# Fitting a helical minibinder to an alpha/beta fold hydrolase

The starting design is an 88-residue minibinder that lies against a mostly helical patch on its target, an alpha/beta fold hydrolase. Every structure and every change in binding described here comes from computation, and none has been checked by measurement.

Target sequence: MARSWPRRGHAHRKVGHGELPERGENRRARQPRPYASGSVSPTPASRDLPMYGEETSAAPKKIHSGFVDLGALRVHHMHGGRGTPVVFIHGLGSSGYMEWRYNLEPFATRHRVLAPDLPGYGRTDKPRVRYTIPYFARFVRRYMHDCGLRSAAVIGASLGGRIALELALEEPKLVRKLVLVNTLGLGRPQVRIAQMAYGLVTIPRVGEAVMGFARDALSWAPRTIIRRVAARYSGASADLSRTMDDAYLDDLREMYATDGFHNAYLSTVRALVNPRALLGGHHDVTRRLNELKIPVQLIWGADDPLFPLAHAERAHTLIERSQLAVIDGAGHTPQAERPEEFNRVLHRFLDG

Starting design: MISDENFEKMLKLYGQYIEAIESGDRSKARILAVLLYSFFQYAVALAQMDEEKQSEVLDLYEDYFDRVFDGDFDEDDIEDFFDDLDDI

In silico complex, binder last:
């Protein structure tokens, strides 16, 4: 993909709630812009194009791509709809659109839907900071405040689930309902999985090489080959033409080619699998789950090779006001693999 | 669990990619990048396989990497690699 993402203009819409809790943030790093407010969407190649399969519908598009300023940080988000607010948090190496593209519009009729790209990911700025779970949780808190949200339902997948958990534990008044989708941190890390999936990228220079060959592969390989690579995360019933459609793959290619993404990705992984995270200060939060007094929905793909269903089952026993939905035939991303079933569970929980 | 033998095979794959990069052979490096990217994405599935299947997958990667280095592999052979991988 040769198309660059739009660069933001002026930050006239200032973040009025003071500093982010995490140090090292760019406060006013961007050049002055000619416009006072709002996102400008002059390009026909933005993510305001119809979602997969939506071009056959007569209904107006309810979800839009846009930008908001969070102090010095330019934030991209998918947003739309009216009603009670719902915030969707993507996982590692993803974006608001990539993670939630089948799950945003169905909720826009009754909800104000918001799906930001995390710092370092998608089309949001990629500052050189330590990308930790507390950093991401402070970002989501600031994002919610600047969007005028006193509270919201917060839905997170994988890493995004762990971020949503952190937010709910640290700022319980901000999270009215919590949805955890195939979420990391609900059990002990499996050492073999950590060693295989992430261990090599934590080794100095090896991680940088891995990101280099991933970018090269994504830039060169046909979409059909990339889909075959991705099949190993999918459940037995996954339709790869849907879960890895052309728009998804184009976004993946562009993100891997974007300056700052490699640093953000490696910093995130190194924070998750460092020896302190595994041995004594690890990201496992099961000891704090009984602090959650809000309604919680757990949604799990039964075939997830990264986070076993047992993690969800244990979390369900520890969270007093929880429900567990298991999606048979789905793997790590049930929200894309079985979107109709996923959306039914989510709709029932959000509106009940 | 990863055996010492299977871990050494993983290190060999990274070494071959590094050699292609340092040699400046862009065509060879691109092919190896695709194979190694697929290997990295497979890492979770490998961790869940028994030792026999792990070895079979790693042997397939090693065979195809060696073909690339020996000049016995081109871009048209990439589909054959994934067909072989799918059969495991």
């Amino acid at each position: 993909m040769a198309r660059s993402w739009p660069r933001r203009g002026h930050a006239h819409r200032k973040v009025g709630h003071g500093e982010l809790p995490e140090r090292g943030e760019n406060r006013r790093a961007r050049q002055p812009r000619p416009y006072a407010s709002g996102s400008v969407s002059p390009t026909p190649a933005s993510r305001d194009l119809p979602m997969y399969g939506e071009e056959t519908s007569a209904a107006p598009k309810k979800i839009h791509s846009g930008f908001v300023d969070l102090g010095a940080l330019r934030v991209h988000h998918m947003h739309g709809g009216r009603g009670t607010p719902v915030v969707f948090i993507h996982g590692l190496g993803s974006s608001g659109y990539m993670e939630w593209r089948y799950n945003l519009e169905p909720f826009a009729t009754r909800h104000r839907v918001l799906a930001p790209d995390l710092p370092g990911y998608g089309r949001t700025d990629k500052p050189r900071v330590r990308y930790t779970i507390p950093y991401f949780a402070r970002f989501v808190r600031r994002y919610m405040h600047d969007c005028g949200l006193r509270s919201a339902a917060v839905i997170g997948a994988s890493l995004g689930g762990r971020i949503a958990l952190e937010l709910a534990l640290e700022e319980p008044k901000l999270v009215r309902k919590l949805v955890l989708v195939n979420t990391l941190g609900l059990g002990r890390p499996q050492v073999r999985i950590a060693q295989m999936a992430y261990g090599l990228v934590t080794i100095p220079r090896v991680g940088e090489a891995v990101m280099g060959f991933a970018r090269d592969a994504l830039s060169w390989a046909p979409r059909t080959i990339i889909r075959r690579v991705a099949a190993r995360y999918s459940g037995a019933s996954a339709d790869l033409s849907r879960t890895m459609d052309d728009a998804y793959l184009d976004d993946l290619r562009e993100m891997y080619a974007t300056d700052g993404f490699h640093n953000a990705y490696l910093s995130t992984v190194r924070a998750l699998v460092n020896p302190r995270a595994l041995l004594g200060g690890h990201h496992d939060v099961t000891r704090r789950l009984n602090e959650l007094k809000i309604p919680v929905q757990l949604i799990w793909g039964a075939d997830d090779p990264l986070f076993p269903l047992a993690h969800a089952e244990r979390a369900h026993t520890l969270i007093e006001r929880s429900q567990l939905a298991v999606i048979d035939g789905a793997g790590h991303t049930p929200q894309a693999e079985r979107p109709e079933e996923f959306n039914r569970v989510l709709h029932r929980f959000l509106d009940g | 669990m990863i055996s010492d033998e299977n871990f050494e095979k993983m290190l060999k794959l990274y070494g071959q990619y590094i050699e292609a990069i340092e040699s400046g052979d862009r065509s060879k490096a691109r092919i190896l990048a695709v194979l190694l990217y697929s290997f990295f994405q497979y890492a979770v599935a490998l961790a869940q396989m028994d030792e026999e299947k792990q070895s079979e997958v790693l042997d397939l990667y090693e065979d195809y990497f060696d073909r690339v280095f020996d000049g016995d592999f081109d871009e048209d052979d990439i589909e054959d690699f994934f067909d072989d991988l799918d059969d495991i």

The binder's helix 2 runs through the middle of the interface, placing Y37 among the target's F213, A214, A217, L218 and V229. From helix 1, the binder's Y14 and Y17 lean on target F213. Helix 4 covers target I225 and offers acidic side chains to target R228 and R232.

Each trial makes one or more substitutions in the working design, the best binder so far, and is judged against it.

## The flanks of the central helix

Does Y to H at position 42 cost us anything in binding to the target? No, it gains predicted binding, and H42 enters the working design. The tyrosine, on helix 2, rests against target R232 and hydrogen bonds to it. Histidine keeps the contact without the hydrogen bond, and the binder shifts. The smaller ring may let it settle more comfortably, though the contacts alone do not explain the gain.

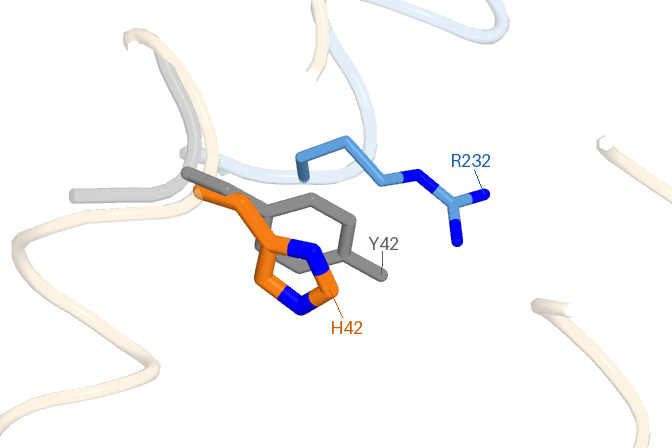
Y to H at position 42 beside target R232, with the old side chain in gray, the new one in orange and the target in blue. Only one of the repeated predictions is pictured each time, with dashes for its possible hydrogen bonds; the discussion ignores those that don't recur across predictions.

Do Y to L at position 17 and I to A at position 18 make this a better binder? No, the prediction is a far worse one, and we keep neither. On helix 1, leucine still meets target F213 as the tyrosine does, while position 18 has no steady target contact before or after. Losing an aromatic pairing could hurt, as could weaker packing within the binder, but this trial cannot separate the two.

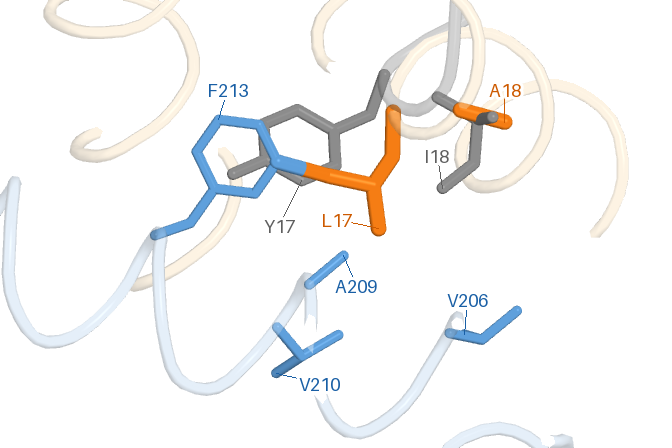
Y to L at position 17 and I to A at position 18 near target A209 and F213, with the old binder laid onto the new pose.

Is F to I at position 40, together with E to K at position 75, deleterious to binding? No, the pair is computed to be about neutral, and the working design stays as it is. The binder's F40 presses on target V210, whereas isoleucine only grazes target A197, L200 and V210. On helix 4, lysine stays against target W220 but lacks the glutamate's hydrogen bond to it. A new backbone hydrogen bond between binder Q41 and target Y233 may offset these losses.

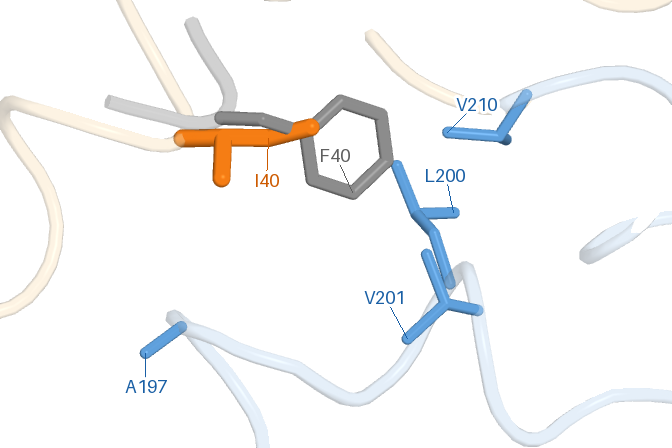
F to I at position 40, with target A197, L200, V201 and V210.

## The hydrophobic face and its rim

What happens to binding with R to L at position 30 and V to L at position 44? It likely goes down, according to the prediction, so both are left behind. L30 keeps the arginine's contact with target W220 and also meets target D216, a carboxylate to which it can offer no charge. Farther along helix 2, L44 trades the valine's contact with target A197 for Y233 while staying on target P305 and L306. The binder shifts, and we cannot assign the loss to either substitution alone.

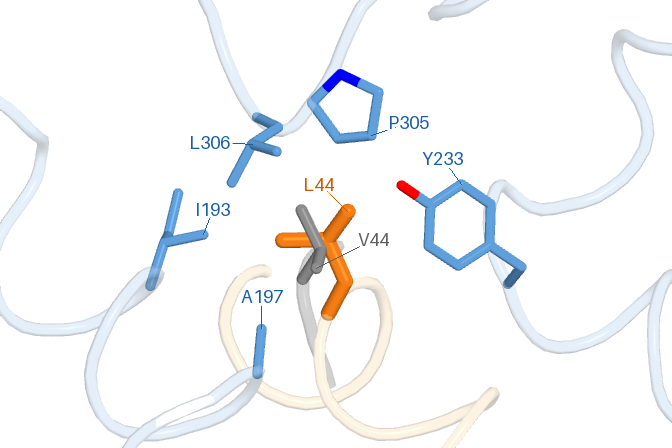
V to L at position 44, with target A197, Y233, P305 and L306.

Could Y to D at position 17 cost the binder some of its grip? Yes, the modelled grip loosens, and the tyrosine stays. Aspartate gives up the contact with target F213 and only brushes target L200 as the binder moves. A short, charged side chain is a poor partner for a phenyl ring, and since this substitution comes alone, it suggests that Y17 itself matters.

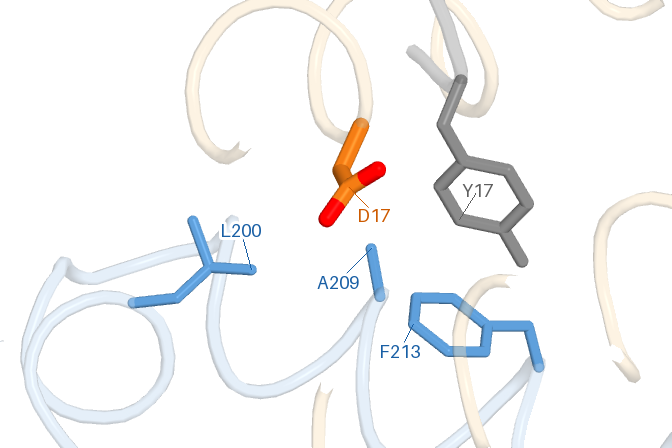
Y to D at position 17, with target L200, A209 and F213.

Would you judge that Y to R at position 37 damages binding? It does: predicted binding suffers greatly, and the arginine is discarded. In the working design, the tyrosine nestles among target A214, A217, L218 and V229. With arginine the binder cannot be placed with confidence, so there are no new contacts to trust. The likely trouble is the cost of burying a charge among nonpolar side chains.

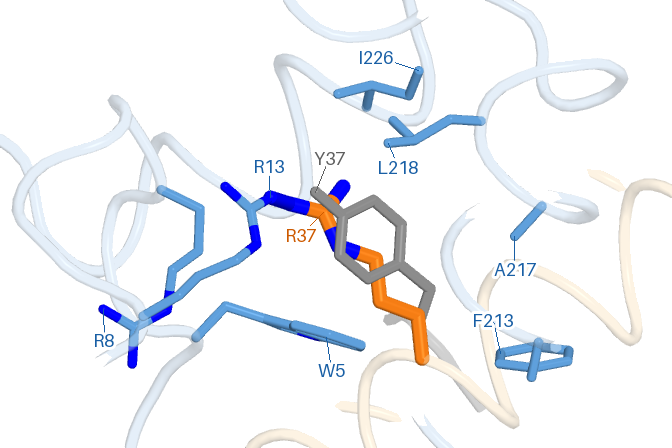
Y to R at position 37, with target residues including F213, A217, L218 and I226.

## The acidic face of helix 4

Does E to Q at position 79 cost us any binding? There is no real cost; predicted binding holds, but without a gain we keep the glutamate. Both side chains lie against target I225, and glutamine adds a hydrogen bond to target R228. This particular negative charge seems dispensable when a polar side chain of similar shape replaces it.

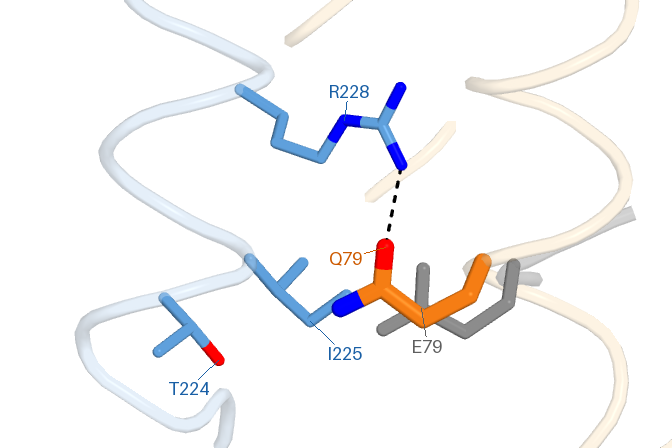
E to Q at position 79, with target T224, I225 and R228.

## Along helix 2

Do A to N at position 33 and V to W at position 44 give us a better binder? No, a far worse one is predicted, and neither is carried forward. Asparagine retains the alanine's contact with target F213 and adds A217. Tryptophan keeps target L306 but leaves A197 and P305 for A194 and Y198. Its bulk may not fit where valine sits, although the asparagine could share the blame.

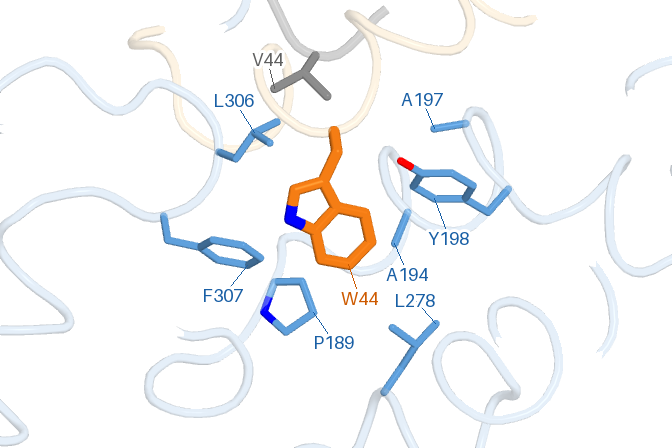
V to W at position 44, with target residues including A194, A197, Y198 and L306.

Is V to M at position 44, on its own, deleterious to binding? Yes, it is predicted to be deleterious, and valine remains. Methionine holds on to target A197 and L306 but exchanges P305 for Y198. Leucine, tryptophan and methionine have now all appeared here in poorer designs. Only methionine is tested alone, but together they suggest a site suited to a compact side chain.

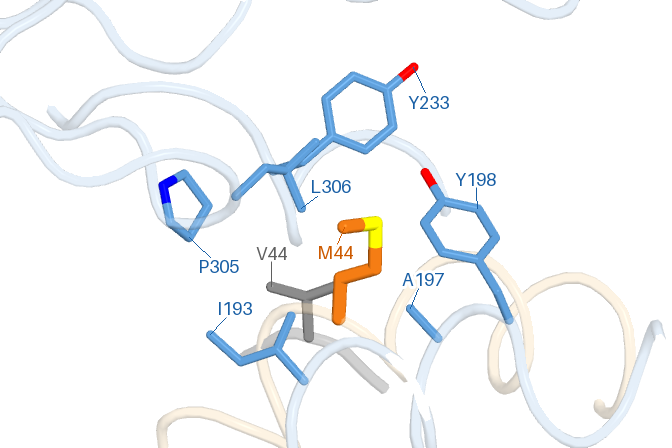
V to M at position 44, with target A197, Y198, P305 and L306.

What happens to binding with A to R at position 29? It is expected to go up, and R29 joins H42 in the working design. Alanine makes no lasting contact with the target, whereas arginine is long enough to form a salt bridge with target D216. That charge pair plausibly drives the gain, but the binder also shifts. Its Y37 picks up target F213, its F40 reaches target L200, and its A47 gains a backbone hydrogen bond to target R192, while its V44 leaves target L306.

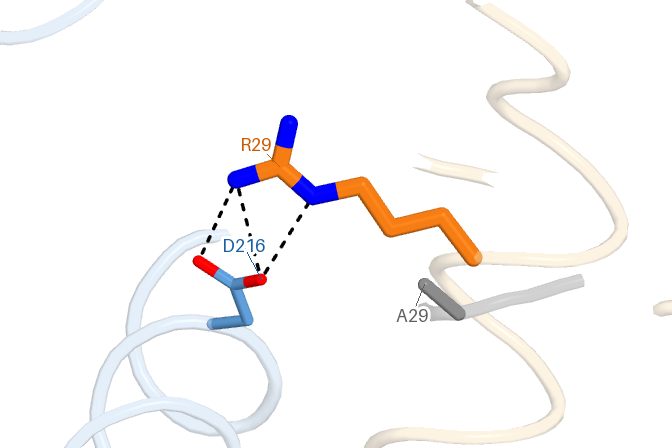
A to R at position 29, with target D216.

Could H to P at position 42 cost some grip on the target? Yes, the predicted grip loosens sharply, so histidine stays. The contact with target R232 disappears, and proline scarcely reaches target Y233. Proline lacks the backbone NH that a helix needs for hydrogen bonding, so it probably distorts helix 2. In keeping with that, the binder moves and its Y37 loses target F213.

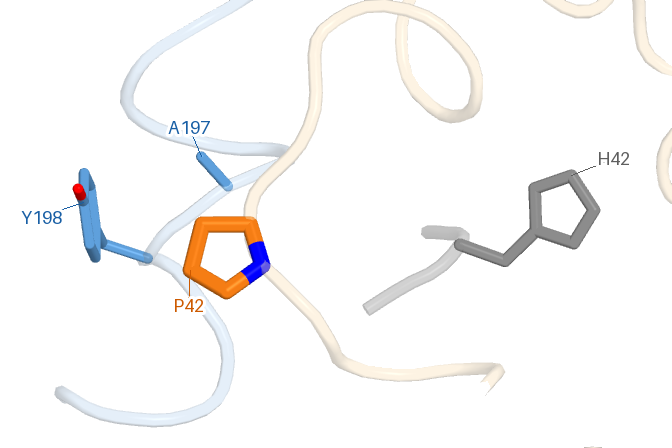
H to P at position 42, with target A197 and Y198 and the old binder laid onto the new pose.

Would you expect A to S at position 33, with Y to W at position 37, to damage binding? It doesn't; computed binding improves, and both enter the working design. Serine preserves the alanine's contacts with target D216 and A217 and adds a hydrogen bond to target W220. Tryptophan covers target F213, A214, A217 and V229 as tyrosine does, then extends to L218 and I226. Fuller packing, the new hydrogen bond or both may account for the gain, which comes even though binder A47 loses its bond to target R192.

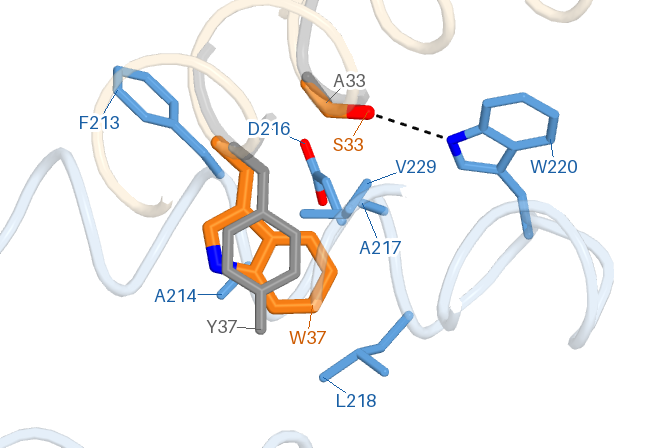
A to S at position 33 and Y to W at position 37, with target residues including F213, A217, L218 and W220.

## Helix 1

Does Y to I at position 14 cost us anything? Yes, some predicted binding is lost, and we keep the tyrosine. Its ring lies against target A209 and F213, whereas isoleucine touches target L200 instead. The binder's V44 and A47 also lose target A197 and M196, respectively. As at position 17, an aromatic ring seems the better match for the surface around target F213.

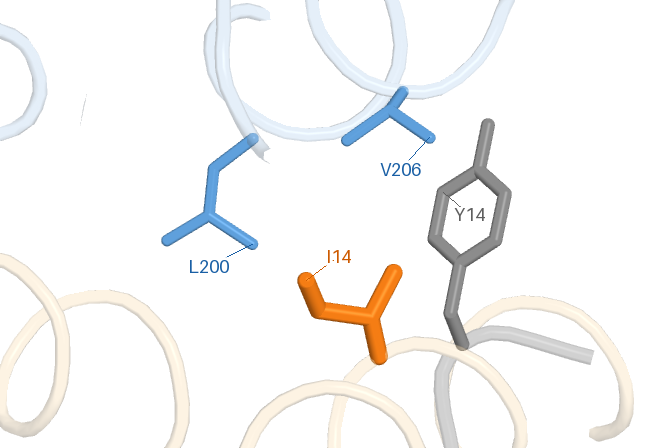
Y to I at position 14, with target L200 and V206 and the old binder laid onto the new pose.

Does D to E at position 4 make this a better binder? No, it is predicted to be little different, and aspartate stays. Neither side chain has a steady contact with the target, and the charge is unchanged, so we would expect little effect.

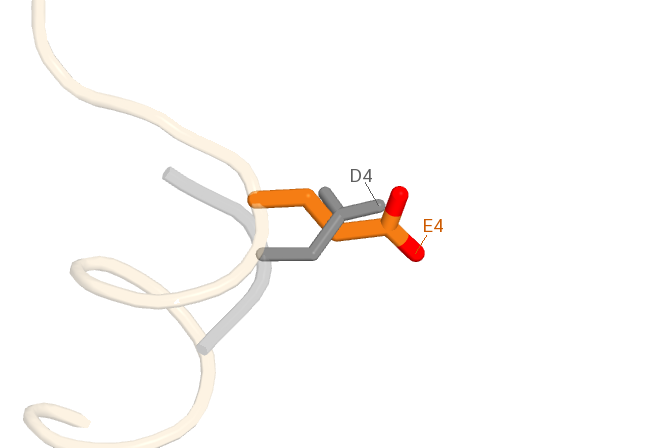
D to E at position 4, with no target residue close enough to be drawn.

## Where helix 2 meets target V229 and R232

Is S to D at position 38 deleterious to binding? Yes, strongly so in the prediction, and serine is retained. Serine only skims target V229 and R232, while aspartate presses on V229 and forms a salt bridge with R232. However, binder D86 loses its own bridge to that arginine, and binder V44 and A47 lose target A197 and M196. The new charge may simply displace an existing partner while forcing a carboxylate against a nonpolar side chain.

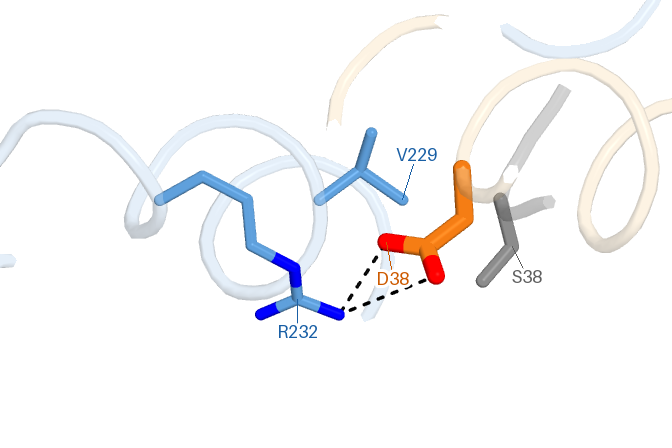
S to D at position 38, with target V229 and R232.

## The whole interface

The best design carries A to R at position 29, A to S at position 33, Y to W at position 37 and Y to H at position 42. It is predicted to bind far better than the starting design, and its interface is modelled with confidence.

Final design: MISDENFEKMLKLYGQYIEAIESGDRSKRRILSVLLWSFFQHAVALAQMDEEKQSEVLDLYEDYFDRVFDGDFDEDDIEDFFDDLDDI

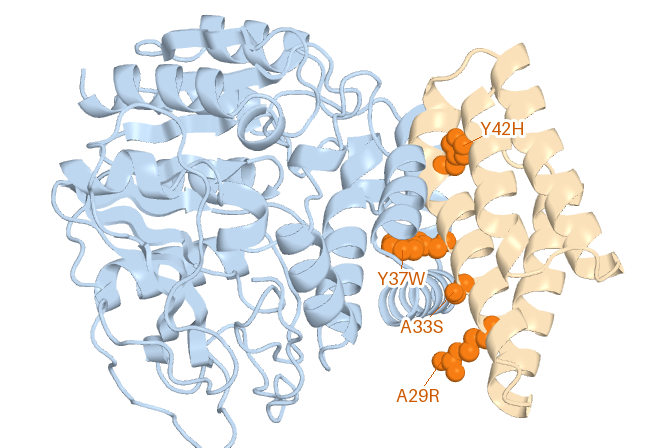
The final complex, with the target in pale blue, the binder in pale orange and the side chains that differ from the start as orange spheres.

So what does this target want from a binder? The predictions favor an aromatic center, with tryptophan at position 37 filling the space between target F213 and V229, and tyrosines at positions 14 and 17 against target F213. Around it they favor arginine at 29 for target D216, histidine at 42 against target R232, and a compact valine at 44. A small hydrogen-bonding serine at 33 appears to suit target W220, though it is tested only alongside the tryptophan.

In the modelled complex, helix 4 adds nonpolar packing through I78 and F82 and salt bridges through D83 and D86, none of which is varied here. Its charge at position 79 appears optional.

The predictions argue against charges at positions 17, 37 and 38, against losing the rings on helix 1, against larger side chains at 44, and against proline within helix 2. They suggest that a new salt bridge helps when it reaches an available partner at the rim, and can hurt when it competes with one already in place.